Side-chain swaps in a minibinder against a PTS IIB subunit

The target was the lactose/cellobiose-specific IIB subunit of the PTS system from Olsenella profusa: MRKVYLFCSAGMSTSMLAQRMQAVADEHEIPVRVDAFSVKQVDDICASDHPDVMLIGPQARFMYDSIHERHPDIPCAVIDQDDYGSLNGDRVLRQAIYLLKHEKQEGRA

The starting design was a helical minibinder of 77 residues: SLLERFKAEFEALLERARRLAAEGGGELTEAQYREIFAASREAEREVLALSGDPELRRRARKERRRIMSVVDQLAPN

Predicted starting complex, target first:
């Protein structure tokens, strides 16, 4: 079971997006767990749970470089503004799966 | 020493971030956050340019990670 974690500043919309992503994953029998957290929890979550993919909410885009540089071994990307605003669970899940596949193929720690 | 100098530089950067956040109601502006982040990268780059010592380089990266973890708590919501 792969961990796809969303990190944003807005709790309600992010939780709804995570729920829609989980529903799409369950429908297609994709073995992922999608959870949503505050962007301020990144370091604590990485230390205790170690996500397989981190997706940064568009409002926290300015923190992406800092987060990624501290956790270079975890695939990380920013959620597209339009996908976030429309709660497009399908497109965001596809982005996460793309990151999972390419990171595993490189074999880097 | 070089070690003492870079640690003081990182601590001064963290103090700057805390002061700016206090002046801004507890949070940095996005622009202030970007300036602090850039300054931290420059400080680390300077250490790496001055020394090839793997231990010193490891400690510089660790120290930068520590201060940026704290600075991220001051970021705007």
């Amino acid at each position: 079971m792969r961990k796809v974690y969303l990190f944003c500043s807005a709790g309600m919309s992010t939780s709804m997006l995570a729920q829609r992503m989980q529903a799409v994953a369950d429908e297609h029998e994709i073995p992922v767990r999608v959870d949503a957290f505050s962007v301020k929890q990144v370091d604590d979550i990485c230390a205790s749970d170690h996500p397989d993919v981190m997706l940064i909410g568009p409002q926290a885009r300015f923190m992406y470089d800092s987060i990624h540089e501290r956790h270079p071994d975890i695939p990380c990307a920013v959620i597209d503004q339009d996908d976030y605003g429309s709660l497009n669970g399908d497109r965001v899940l596809r982005q996460a799966i793309y990151l999972l596949k390419h990171e595993k193929q490189e074999g880097r720690a | 020493s070089l070690l003492e100098r870079f640690k003081a530089e990182f601590e001064a950067l963290l103090e700057r971030a805390r002061r700016l956040a206090a002046e801004g109601g507890g949070e940095l502006t996005e622009a202030q956050y970007r300036e602090i982040f850039a300054a931290s990268r420059e400080a680390e780059r300077e250490v790496l340019a001055l020394s090839g010592d793997p231990e010193l380089r490891r400690r510089a990266r660790k120290e930068r990670r520590r201060i940026m973890s704290v600075v991220d708590q001051l970021a705007p919501n």

The site was a mostly helical surface of the target, with hydrophobic F62 and M63 lying near polar K40, D43, D65, S66, E69 and R70. The binder faced it with helix 2, helix 3 and the loop at its C-terminus. All structures here were predicted, and the binding outcomes were computed from them, not measured. Each trial was compared with the parent sequence, meaning the best design up to that point.

The first trial made the swap F37Y in helix 2, and predicted binding improved relative to the starting design. The phenylalanine had rested against the target's D65, S66 and E69. Tyrosine kept that packing and added a hydrogen bond to E69, so its hydroxyl probably suited this polar patch better than a bare ring. In helix 3, the binder's S69 also gained contact with the target's R70, and its D72 formed a hydrogen bond to the target's S66. F37Y was carried forward.

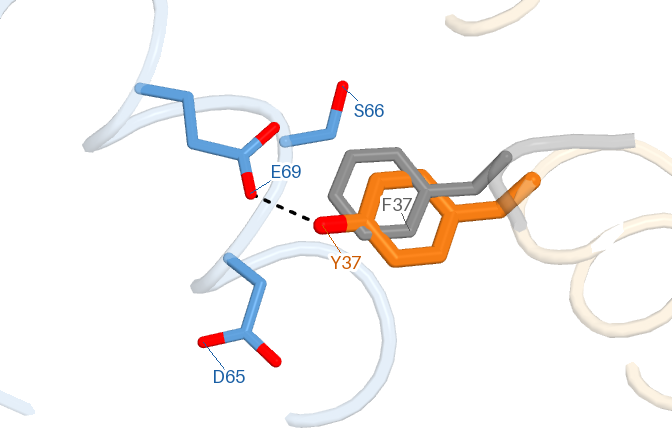
F37Y beside the target's D65, S66 and E69, with the old side chain in gray, the new one in orange and target residues in blue. The close-ups each come from a single predicted structure, whose polar contacts are dashed; the text counts only contacts that most of the models share.

The next trial combined R34M, S69N and Q73L, and the predicted effect on binding was strongly negative. In the parent sequence, R34 of helix 2 lay against the target's F62. On helix 3, S69 hydrogen-bonded to the target's D43 and touched R70, while Q73 made hydrogen bonds with the target's K40 that involved backbone atoms. The variant could not be placed reliably on the target and was dropped. Leucine has no polar side-chain group to replace the glutamine amide, but no single swap could be blamed.

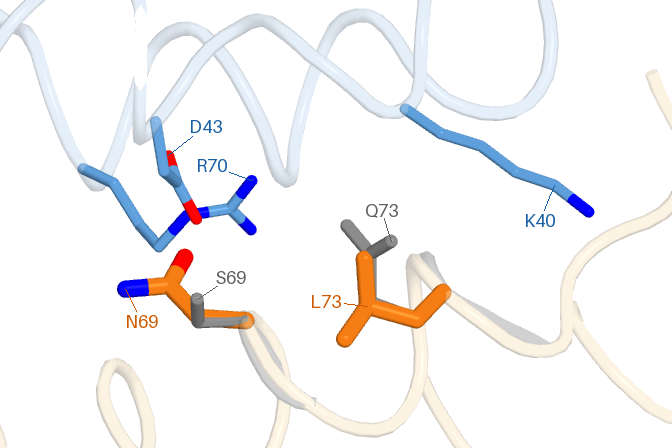
S69N and Q73L near the target's K40, D43 and R70, with the variant laid onto the parent's pose.

Once L48F was introduced in helix 2, the modelled interaction persisted essentially unaltered. Neither leucine nor phenylalanine made lasting contact with the target, so the larger ring had no evident partner there. The parent sequence was retained.

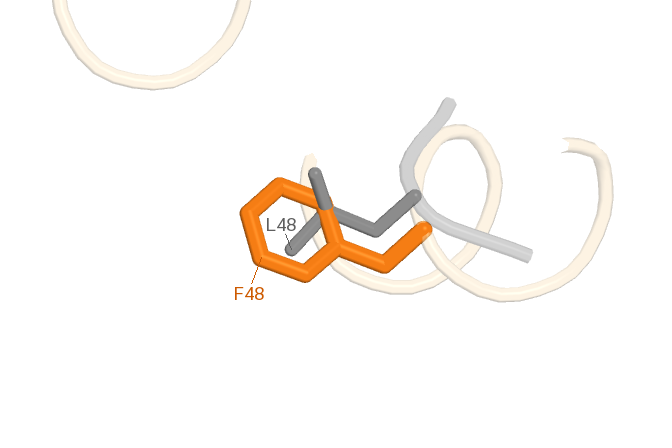
L48F, with no target residue close enough to be drawn.

The S69T variant underperformed the parent sequence in predicted binding. Serine's hydrogen bond to the target's D43 and its packing against R70 gave way to glancing contact with both. Threonine still has a hydroxyl, but its added methyl may have made that group harder to aim at D43. Serine stayed.

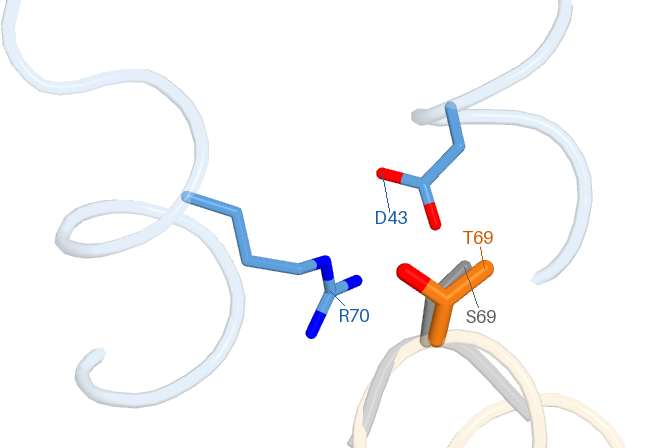
S69T with the target's D43 and R70.

E27Q, in the loop before helix 2, likely made the design a tighter binder, according to the prediction. Glutamate had formed a salt bridge with the target's K40, whereas the neutral glutamine only brushed that lysine. Exposed salt bridges often contribute little, because water competes for both charges, but the contacts did not explain why losing this one helped. E27Q joined the parent sequence.

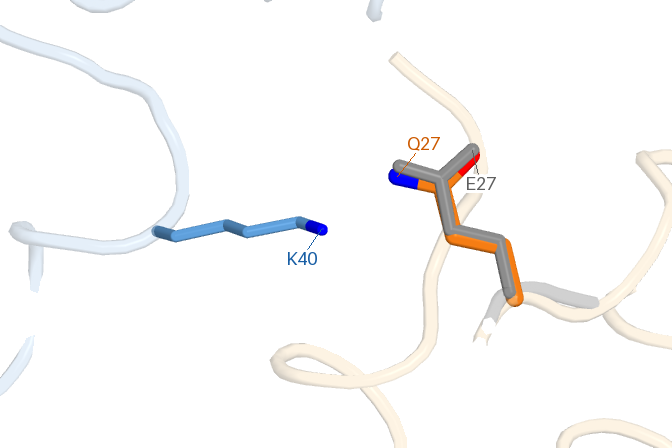
E27Q with the target's K40.

Under E9R, F10Q and L48F together, predicted affinity moved upward. None of these positions, 9 and 10 in helix 1 and 48 in helix 2, held a steady contact with the target before or after. Any benefit was presumably indirect, perhaps through the binder's charge or the packing of its helices. L48F alone had been neutral in an earlier parent sequence, but the contributions within this combination were not separated. All three swaps were carried forward.

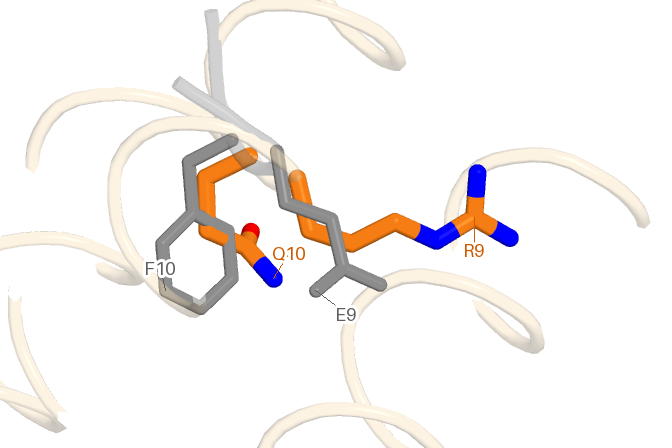
E9R and F10Q, with no target residue close enough to be drawn.

With Y33H in helix 2, predicted binding weakened sharply relative to the parent sequence. Tyrosine and histidine both packed against the target's F62 and M63, so a change of partners could not account for the loss. The smaller, more polar histidine ring may have covered these hydrophobic side chains less well. Tyrosine was kept.

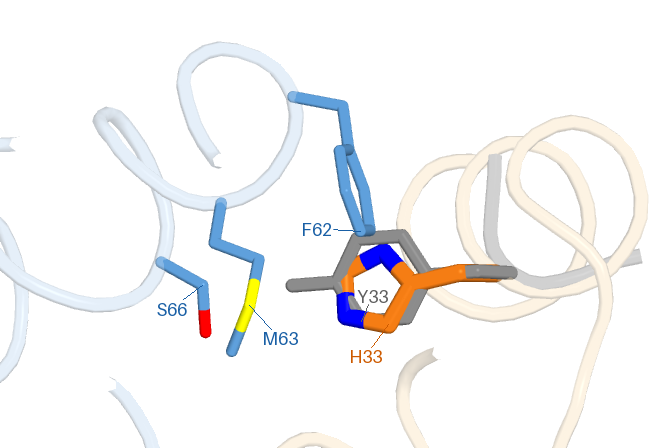
Y33H with the target's F62, M63 and S66.

The combined effect of R64P, S69D and N77Q on predicted binding was strongly negative. In helix 3, R64 had formed a salt bridge with the target's E69, and S69 had hydrogen-bonded to the target's D43. The terminal N77 had only grazed the target's S9 and K40. No dependable model of the complex emerged. Proline tends to break a helix, and aspartate at binder position 69 would face the like charge of D43, so either could have contributed. None of the swaps was kept.

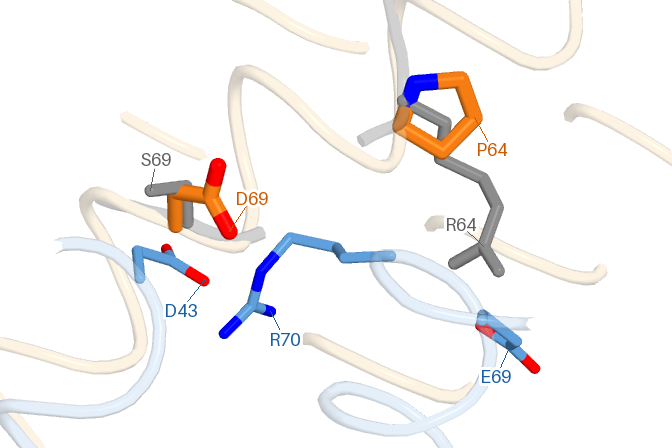
S69D and R64P near the target's D43, E69 and R70, with the variant laid onto the parent's pose.

Once Y37S, R65E and D72N were introduced, the modelled interaction weakened greatly. Serine at 37 hydrogen-bonded to the target's S66 but gave up the ring's packing and its bond to E69. The binder's R65, in helix 3, had bonded to the backbone of the target's E69 and leaned on R70, whereas glutamate made only marginal contacts. Asparagine at 72 still touched the target's M63, but traded the S66 hydrogen bond and R70 salt bridge for contacts with K40 and D43.

The changes spread further. The binder's S69 lost its hold on the target's D43 and R70, and its Q73 lost a backbone bond to K40, while its R41, M68 and N77 picked up contacts. This suggested a shifted, less favorable fit that could not be traced to one swap. The parent sequence stood.

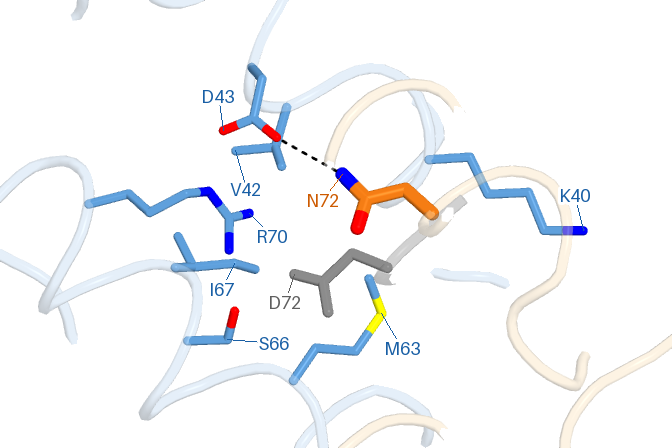
D72N among the target's K40, V42, D43, M63, S66, I67 and R70.

The D72L variant fell far short of the parent sequence in predicted binding. From helix 3, the aspartate had packed against the target's M63, hydrogen-bonded to S66 and formed a salt bridge with R70. Leucine might suit methionine, but it can make neither polar interaction, which plausibly explained why the variant found no convincing position on the target. It was set aside.

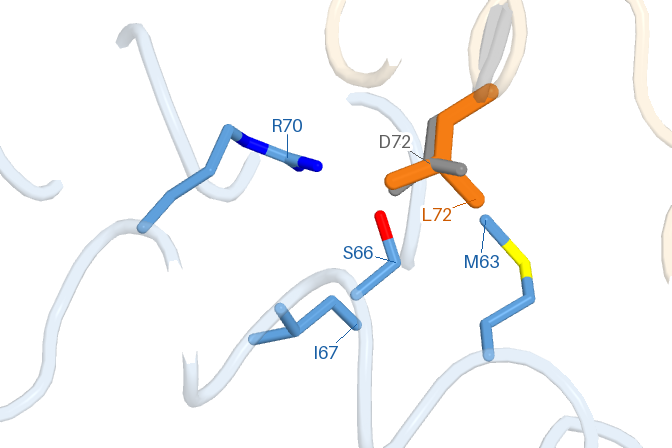
D72L near the target's M63, S66, I67 and R70, with the variant laid onto the parent's pose.

R64N was predicted to make the design a looser binder. The long, positive arginine had reached the target's E69, while the short, neutral asparagine made no steady contact. The binder's Y37 also lost its packing on E69, its R65 lost the bond to that residue's backbone, and its S69 lost contact with the target's R70. New contacts from the binder's Y33 to the target's S66, and from its R41 to E69, apparently did not compensate. Arginine stayed.

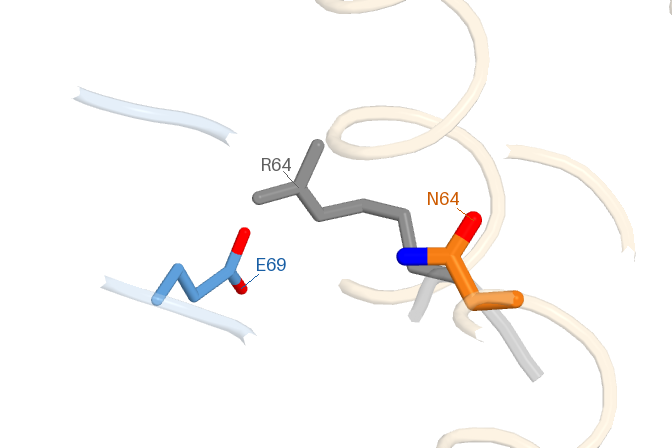
R64N with the target's E69.

Under R41L in helix 2, predicted affinity moved downward. This arginine had also formed a salt bridge with the target's E69, and leucine found no lasting partner. Together with R64N, the result suggested that E69 was best met by positive charge from both helices. The swap was not kept.

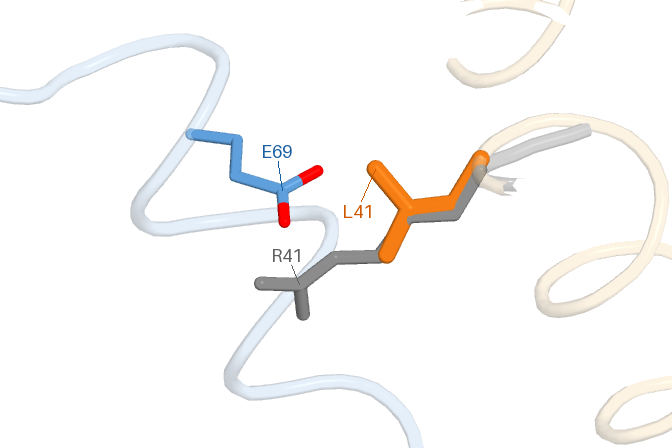
R41L with the target's E69.

With Y33I, predicted binding was much weaker than for the parent sequence. The tyrosine had lain against the target's F62 and M63, and with isoleucine the placement of the binder became uncertain. Since both a smaller ring and a branched hydrophobic side chain fared poorly, the position probably needed the size and flat face of tyrosine. The parent sequence was unchanged.

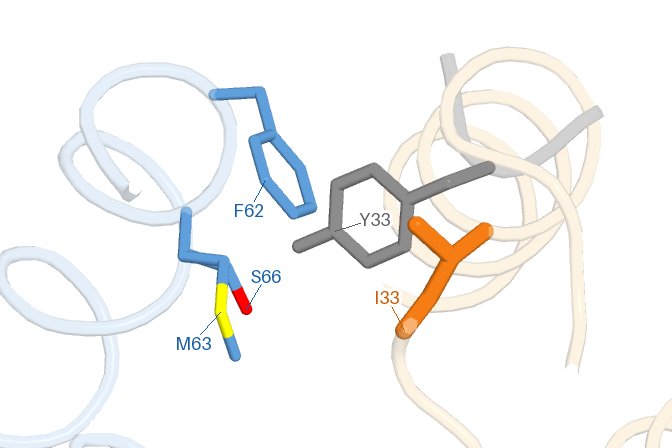
Y33I with the target's F62, M63 and S66.

The effect of D72M on predicted binding was strongly negative. Methionine is more flexible than leucine, but it likewise could not replace aspartate's hydrogen bond to the target's S66 or its salt bridge with R70. Again there was no trustworthy bound model, which supported the inference that this position needed its carboxylate. Aspartate was retained.

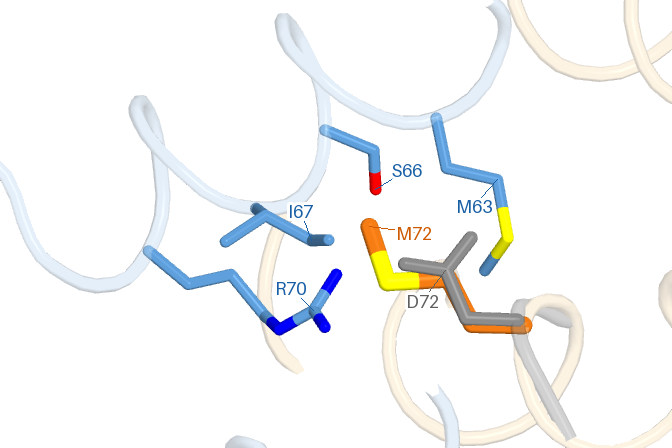
D72M near the target's M63, S66, I67 and R70, with the variant laid onto the parent's pose.

Once D72N, Q73Y and A75S were introduced, the modelled interaction weakened severely. These swaps removed the charge that had paired with the target's R70, put a bulky ring in place of the glutamine bonded to K40, and added a hydroxyl where A75, in the terminal loop, had packed against F62 and M63. The binder could no longer be positioned with confidence. The loss agreed with the other trials at position 72, though D72N was never tested alone. All three swaps were dropped.

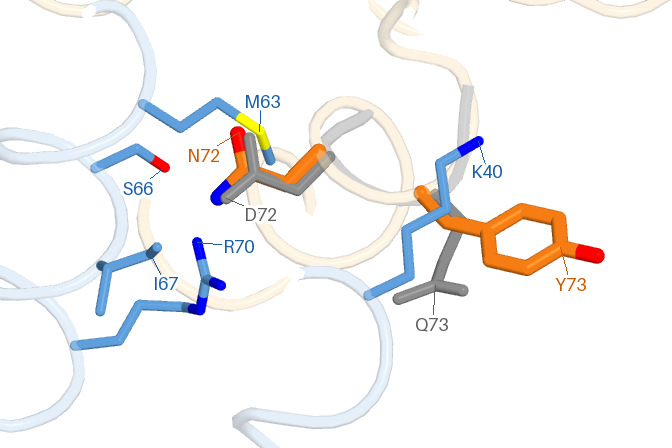
Q73Y and D72N near the target's K40, M63, S66, I67 and R70, with the variant laid onto the parent's pose.

The E30D variant underperformed the parent sequence by a wide margin in predicted binding. Glutamate, in helix 2, had packed against the target's F62, and the aspartate variant gave no reliable bound arrangement. The charge was the same, so the likelier causes were the shorter reach toward F62 or aspartate's weaker tendency to form a helix. Glutamate stayed.

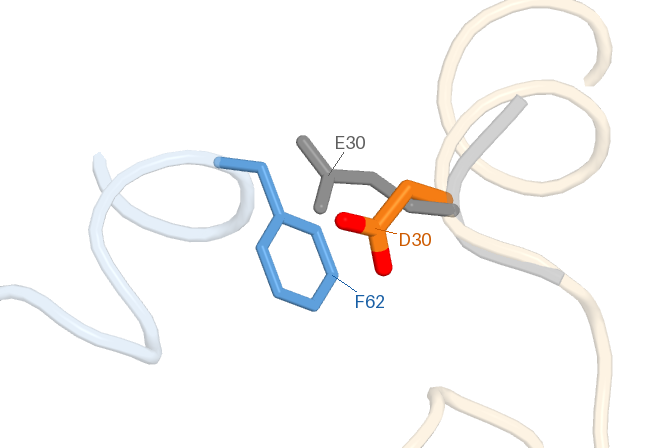
E30D with the target's F62.

E23A, in helix 1, was predicted to make the binder neither tighter nor looser. Neither residue had a steady partner on the target, which fitted the lack of effect. The swap was not carried forward.

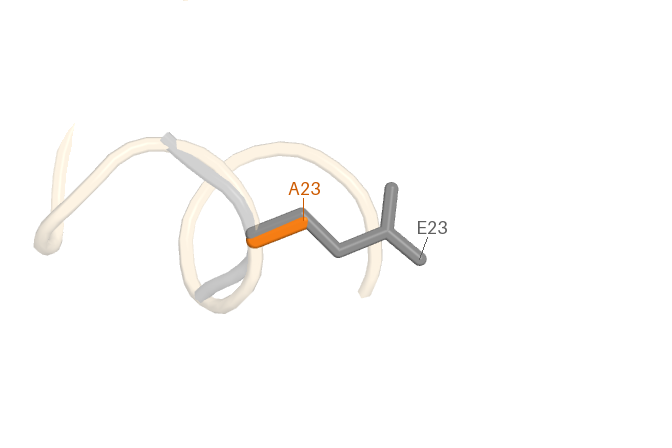
E23A, with no target residue close enough to be drawn.

The best design overall carried E9R, F10Q, E27Q, F37Y and L48F. Its interface was modelled with confidence, and its predicted binding was far better than that of the starting design.

Its sequence was: SLLERFKARQEALLERARRLAAEGGGQLTEAQYREIYAASREAEREVFALSGDPELRRRARKERRRIMSVVDQLAPN

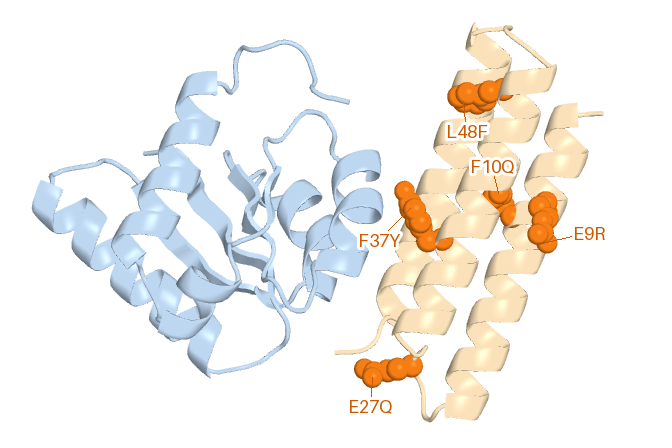
The whole final complex, with the target in pale blue, the binder in pale orange and the side chains that differ from the start as orange spheres.

The predictions favored a binder that covered the target's F62 and M63 and met the surrounding polar residues with matching groups. Over that hydrophobic patch they preferred a large aromatic ring at binder position 33 and the longer glutamate at 30. The binder's R34, A75 and P76 completed the cover, though none was tested alone. Around the target's E69 they favored tyrosine at 37, for packing plus a hydrogen bond, and long, positive side chains at 41 and 64, with the binder's R65 bonding to the backbone. Position 72 did best with aspartate, facing the target's S66 and R70, and position 69 with a small serine, facing D43. Near the target's K40, the binder's Q73 and A75 supplied hydrogen bonds, and neutral glutamine was preferred to glutamate at 27.

The predictions argued against hydrophobic side chains at 72, smaller ones at 30 or 33, branching at 69 and the loss of either arginine paired with the target's E69. Even a swap as conservative as E30D or S69T carried a predicted cost at this interface, while positions away from it tolerated larger changes.